# Reading the interface between a minibinder and an acyl carrier protein

The starting design is a helical minibinder of 94 residues, modelled with its second and third helices against a Streptomyces acyl carrier protein.

Target: MSDTYDRLAQLLTAKFDVPAQAIGPEATLHDLGLDSLAVVELFVHVDQEWHIPVDEDEAEPEQTVHQVAAYVDACAVRQGPRTV

Starting design: IEELERIAEGLEELAKDFESKSIKELKREIAAILKNKNILIDMYEEAGGKGPYADRLMKLIRRYESVYRLAAEQVRKKEREERRRAKRNGLNNQ

Predicted starting complex, target first:
Amino acid sequence: MSDTYDRLAQLLTAKFDVPAQAIGPEATLHDLGLDSLAVVELFVHVDQEWHIPVDEDEAEPEQTVHQVAAYVDACAVRQGPRTV
Amino acid sequence: IEELERIAEGLEELAKDFESKSIKELKREIAAILKNKNILIDMYEEAGGKGPYADRLMKLIRRYESVYRLAAEQVRKKEREERRRAKRNGLNNQ
């Protein structure tokens, strides 16, 4: 599992009351109980807490946790290296 | 603080027009509301929930929460409407 996937799982458990055992790479955010607004809230947390500029327009509950992690990784790469 | 109060006042006036906005526009508004609310919560917690601005900060947080709820209600309503239209169109094509 990627580092971003693990960070997302922690965020979902801590802030969105998702049971840790429900989280899997193929589970959609909708499967975890998040509606479209909760997914927007998730992306806001990623933007503000991780400083990765994700686009809230891309926040869709049909995405899997794996797909969101891939998207967040892509956003982080566009920002360029921040640490050596 | 005064700038965030001005923004909140503007958002409350714009909330009267949320019904006319698209789902995409409303989600952008919601994201902005949440980001500003988080800034206010951070300020409130950094001061330990005390200090000269604590009451002002808490009231402002509640104003942002109220505007968020109005926008969220409109998104849920509009998504329900869009699913009904898509279902009707999809059934006709099948």

Along binder helix 2, Lys27 and Leu34 lie against the target's Val40 and Val44, while Arg28 and Lys35 form salt bridges with its Asp57 and Asp47. From helix 3, Val75 and Arg76 cover target Leu37, and Tyr68 hydrogen-bonds to target Glu41. All structures and outcomes here are a model's predictions, plausible but never measured.

## Round 1: K24R, A31N, L34V

Binder Lys24 rests on target Asp57, Ala31 on Glu56, and Leu34 on Glu41 and Val44. Predicted binding is essentially unchanged, so the starting design stays. Arg24 keeps its partner, Asn31 adds a contact with Val44, and the shorter Val34 loses Glu41. Small gains and losses may cancel.

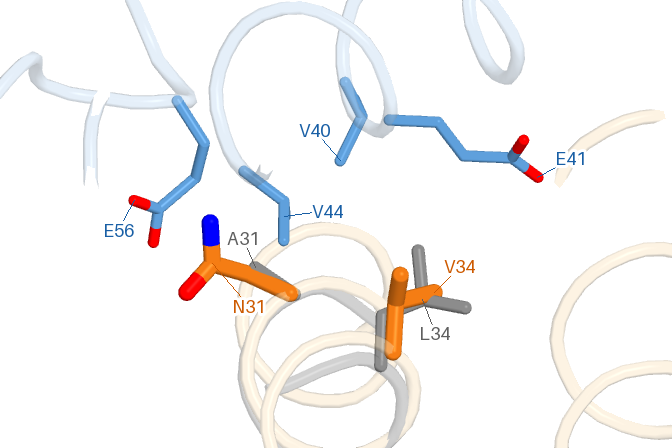
A31N and L34V near target Val44 and Glu56, with old side chains gray, new ones orange and target residues blue. Each close-up shows one of several predicted models, with close polar atoms joined by dashes; the description keeps to bonds found in a majority of the models.

## Round 2: I30M, A31N, L34M

Binder Ile30 only grazes target Leu37 and Val40; Ala31 and Leu34 sit as before. The calculation disfavors this set. Met30 settles on Leu37, while Asn31 and Met34 keep their predecessors' partners, so the contacts offer no clear explanation.

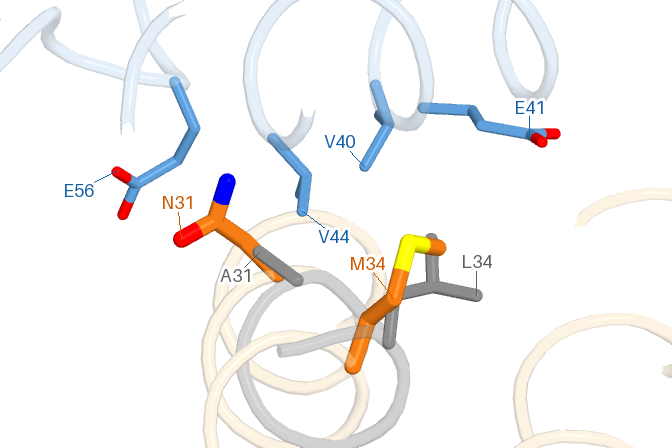
L34M and A31N beside target Glu41, Val44 and Glu56.

## Round 3: K27S, A31R, K35N

Binder Lys27 lies on target Val40, Ala31 on Glu56, and Lys35 spans Val44, Asp47 and Gln48. Predicted binding is much weaker, and the model cannot place the binder reliably. Shortening both lysines probably sacrifices packing and a salt bridge, and arginine may crowd alanine's space.

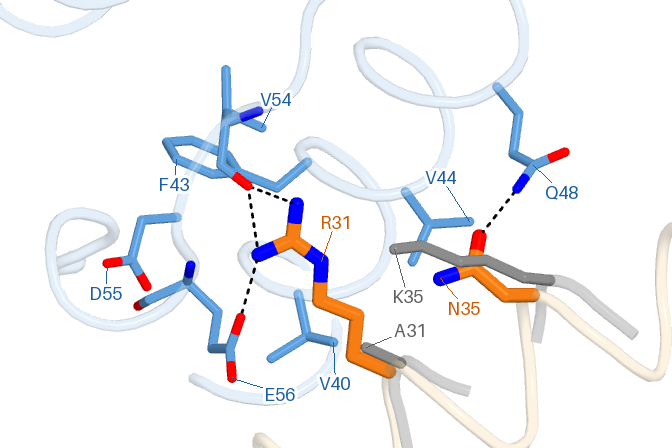
A31R and K35N with target Val44, Gln48 and Glu56.

## Round 4: K35Y, I41L, R76Y

Binder Lys35 pairs with target Asp47, Arg76 leans on Leu37, and Ile41 has no steady partner. The calculation favors this combination, which becomes the best design so far.

Tyr35 gives up the salt bridge but still covers Val44 and Gln48, keeping the hydrogen bond from its backbone to Gln48. Tyr76 lies across Leu37 and Asp35 of the target and hydrogen-bonds to the latter. Leu41 remains out of contact. Elsewhere, binder Ile30 closes on Leu37 and Asn38 on Gln48, while Tyr68 loses its bond to Glu41. Tyrosine's broad ring and polar tip plausibly suit these mixed nonpolar and polar patches, though no single mutation can take the credit.

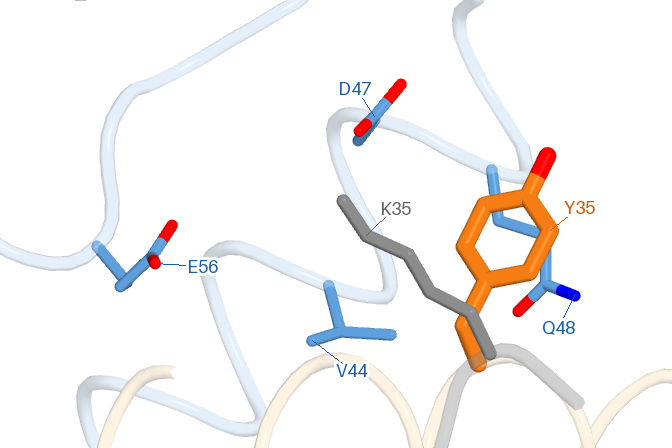
K35Y against target Val44, Asp47 and Gln48.

## Round 5: K24G, I30Y, Y35E

In the best design so far, Lys24 forms a salt bridge with target Asp57, Ile30 touches Leu37, and Tyr35 covers Val44 and Gln48. Predicted binding becomes far weaker. The binder shifts, Gly24 loses Asp57, and Glu35 brings negative charge close to Asp47. These electrostatic costs may outweigh Tyr30's new hydrogen bond to Glu41.

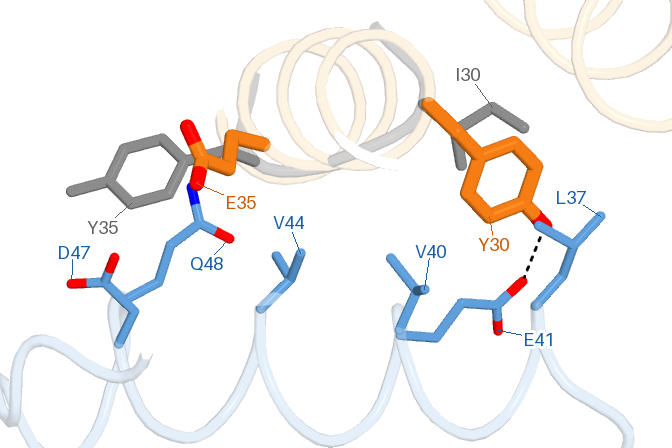
Y35E and I30Y with target Leu37, Glu41, Val44 and Asp47.

## Round 6: G10E, E79Q, N92H

Of these binder residues, only Glu79 holds the target, through a hydrogen bond to Ser36. The calculation is about indifferent, and the round 4 design stays. Gln79 keeps the bond, suggesting that it needs no charge, while Glu10 and His92 make no lasting contact.

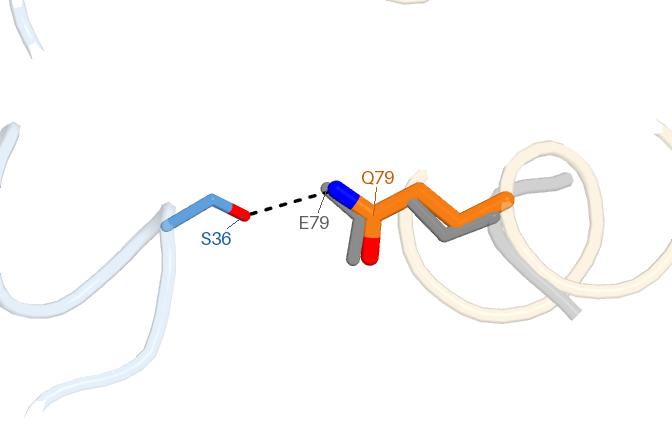
E79Q next to target Ser36.

## Round 7: K24R, L34I, A72P

Binder Lys24 pairs with target Asp57, Leu34 meets Glu41 and Val44, and Ala72 brushes Leu37. Predicted binding is weaker. Yet Arg24 and Ile34 keep those contacts, Pro72 presses on Leu37, and binder Lys27 gains a hydrogen bond to the backbone of target Ala59. Proline, which cannot donate a backbone hydrogen bond, may be straining helix 3.

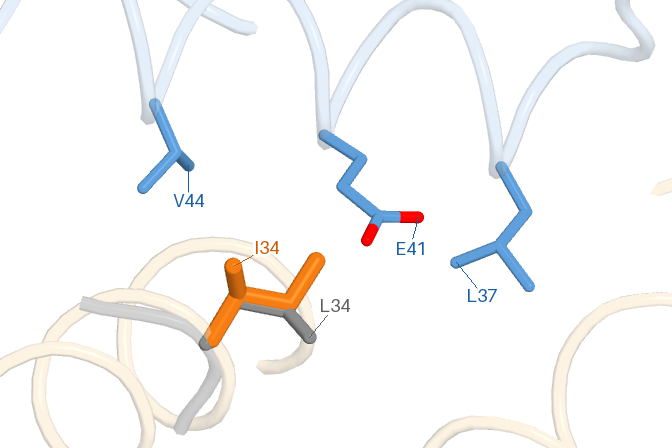
L34I among target Leu37, Glu41 and Val44.

## Round 8: K24T, I30L, Y35I

Binder Lys24, Ile30 and Tyr35 engage target Asp57, Leu37 and the Val44–Gln48 patch, respectively. The calculation strongly disfavors the variant and finds no dependable arrangement. Threonine cannot make the salt bridge, and isoleucine may cover the patch less well than a ring.

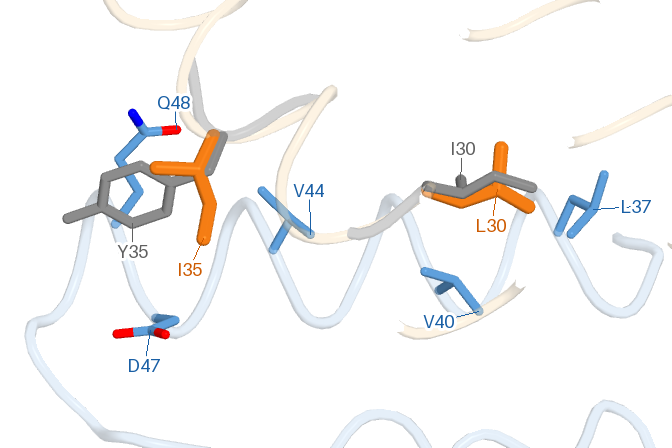
Y35I and I30L superimposed on the earlier design's pose, near target Leu37, Val44 and Gln48.

## Round 9: K24M, L34K, Y76F

Binder Lys24 pairs with target Asp57, Leu34 contacts Glu41 and Val44, and Tyr76 bonds to Asp35. Predicted binding is far weaker, with the docking left uncertain. Methionine lacks the charge and phenylalanine the hydroxyl used before, while Lys34 would put a charge beside nonpolar Val44. Any of these could contribute.

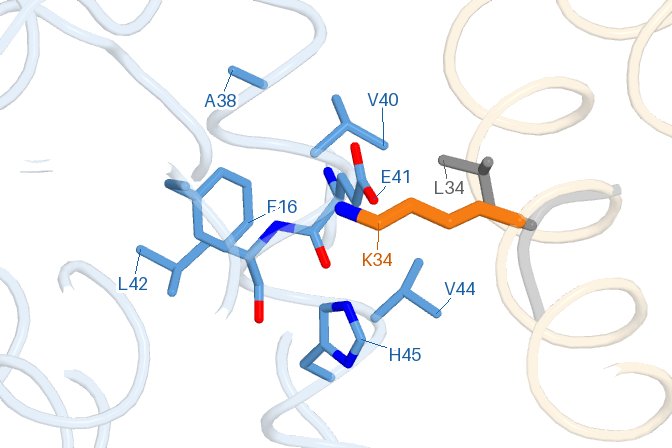
L34K overlaid on the earlier design's pose, near target Val40, Glu41 and Val44.

## Round 10: R28W, I30Q, N38S

Binder Arg28 now just skims target Glu56, Ile30 rests on Leu37, and Asn38 hydrogen-bonds to Gln48. These mutations are heavily disfavored by the calculation, and no trustworthy complex emerges. Serine may be too short to reach Gln48, and the other two changes remove a positive charge and a nonpolar side chain.

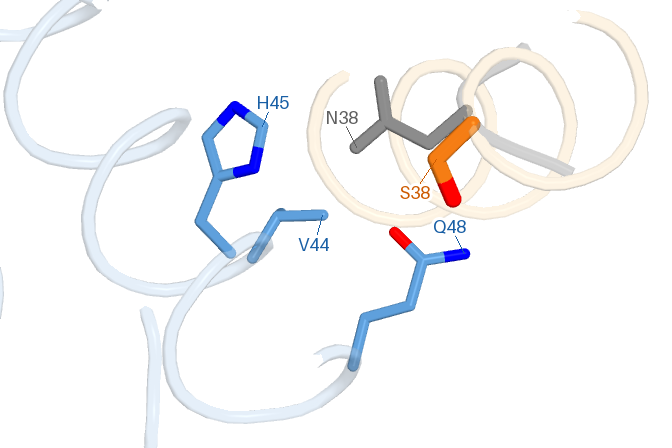
N38S placed on the earlier design's pose, with target Val44, His45 and Gln48.

## Round 11: K24E, K27M, Y35M

Binder Lys24 holds target Asp57, Lys27 lies along Val40, and Tyr35 covers Val44 and Gln48. Much weaker binding is predicted, without a settled position for the binder. Reversing one positive charge and removing another probably suits this acidic surface poorly; the lost ring may matter too.

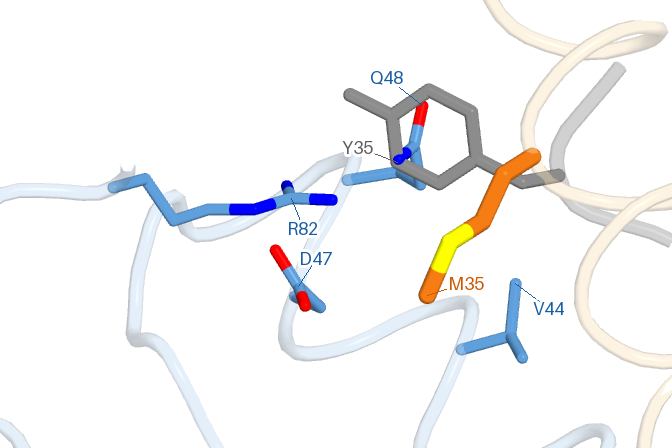
Y35M with target Val44, Asp47 and Gln48.

## Round 12: A31Y, L34R, E79N

Binder Ala31 sits against target Glu56, Leu34 against Glu41 and Val44, and Glu79 bonds to Ser36. The calculation disfavors this trio by a wide margin and cannot dock it convincingly. Two bulky side chains may overfill the middle of the interface, and asparagine may fall short of Ser36.

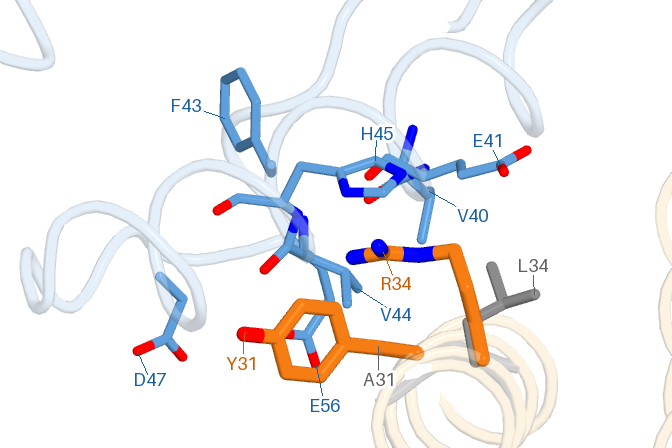
L34R and A31Y set onto the earlier design's pose, near target Glu41, Val44 and Glu56.

## Round 13: I1M, S22T, N92H

Binder Ile1, Ser22 and Asn92 all lie in loops, with no steady hold on the target. Predicted binding is far stronger, and this becomes the best design so far. The replacements make no steady contacts either, so the interface does not explain the gain. Thr22 might influence how helix 2 begins, but that is speculation, and N92H also appeared in the neutral round 6.

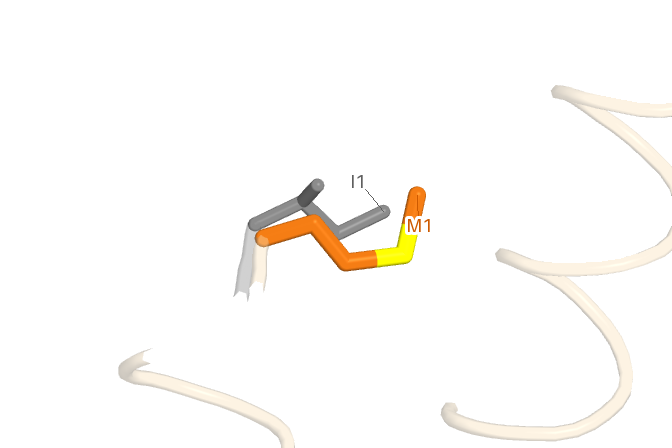
I1M, with no target residue near enough to draw.

## Round 14: K27L, Y35K, L40A

Binder Lys27 now lies over target Leu37 and Val40, Tyr35 covers Val44 and Gln48, and Leu40 has no regular partner. The set is strongly disfavored by the calculation, leaving the binder's placement unresolved. Losing lysine's reach at 27 or the ring at 35 could matter, as could loosened packing within the binder at 40.

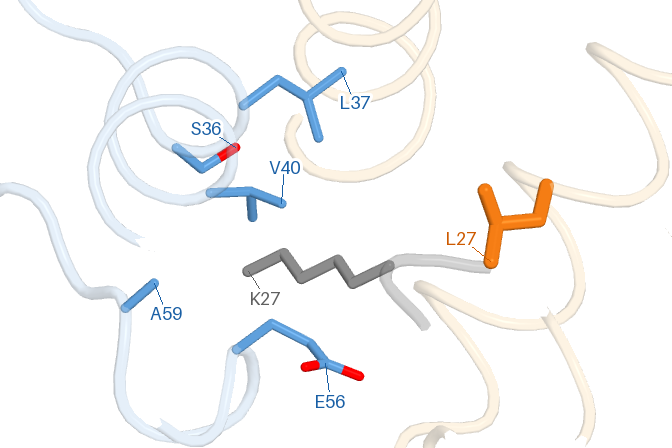
K27L mapped onto the earlier design's pose, beside target Leu37 and Val40.

## Round 15: K24E, R28Q, Y35W

Binder Lys24 and Arg28 meet target Asp57 and Glu56, while Tyr35 sits on Val44 and Gln48. Predicted binding turns out much weaker. Glu24 faces the like charge of Asp57, Gln28 makes only glancing contacts, and Trp35 trades Val44 for Asp47. Binder Asp42 also comes near target Glu49, so repulsion is a likely contributor.

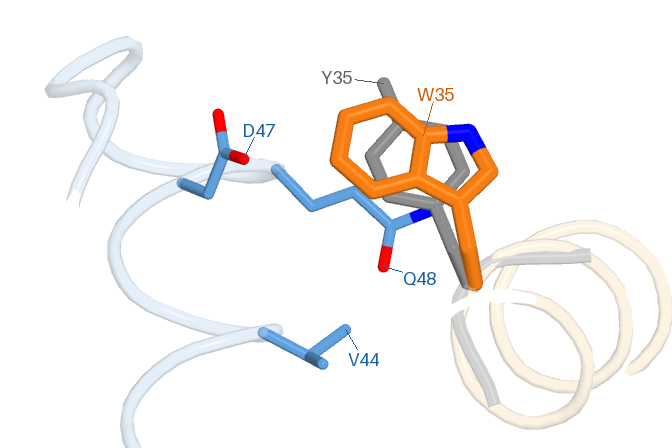
Y35W beside target Val44, Asp47 and Gln48.

## Round 16: Y35K, A71V, Y76Q

Binder Tyr35 covers target Val44 and Gln48, Tyr76 engages Asp35 and Leu37, and Ala71 has no steady contact. The calculation sharply disfavors the change. Lys35 recovers the salt bridge to Asp47, but Gln76 keeps only Leu37, and Val71 adds no contact. The restored charge pair apparently cannot compensate for losing both tyrosines.

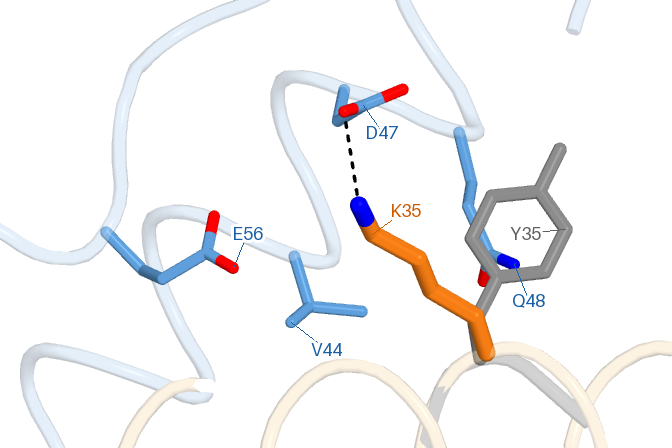
Y35K with target Val44, Asp47 and Gln48.

## What this target wants

The best design overall comes from round 13 and carries I1M, S22T, K35Y, I41L, R76Y and N92H. Its interface is confidently modelled, and its predicted binding is far stronger than the starting design's.

Final design: MEELERIAEGLEELAKDFESKTIKELKREIAAILYNKNILLDMYEEAGGKGPYADRLMKLIRRYESVYRLAAEQVYKKEREERRRAKRNGLHNQ

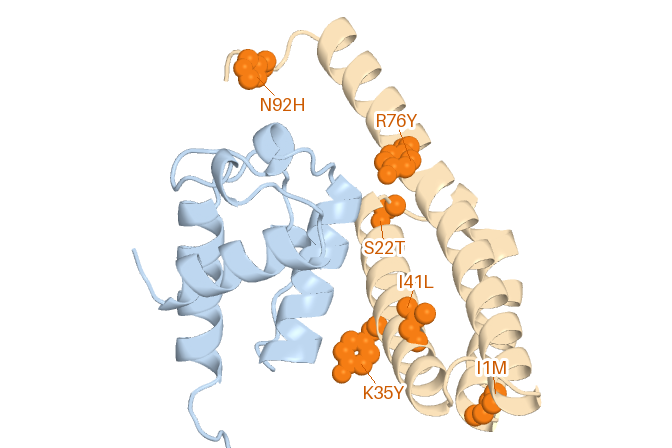
The final complex, with the target pale blue, the binder pale orange and side chains that differ from the start as orange spheres.

The predictions favor covering the target's nonpolar Leu37, Val40 and Val44 with the binder's Ile30, Leu34, Val75 and the long chain of Lys27, alongside a small residue at 31. Around that core, they favor positive side chains at binder 24 and 28, facing target Asp57 and Glu56, and hydrogen-bonding ones at 38 and 79, for Gln48 and Ser36. Tyrosines suit binder 35, over Val44 and Gln48, and 76, over the target's Asp35 and Leu37.

The calculation disfavors variants with acids at binder 24 or 35, charges at 34, bulk at 31, proline in helix 3, or a replacement for Lys27 or either tyrosine. Because mutations always came in groups, each of these preferences remains an inference.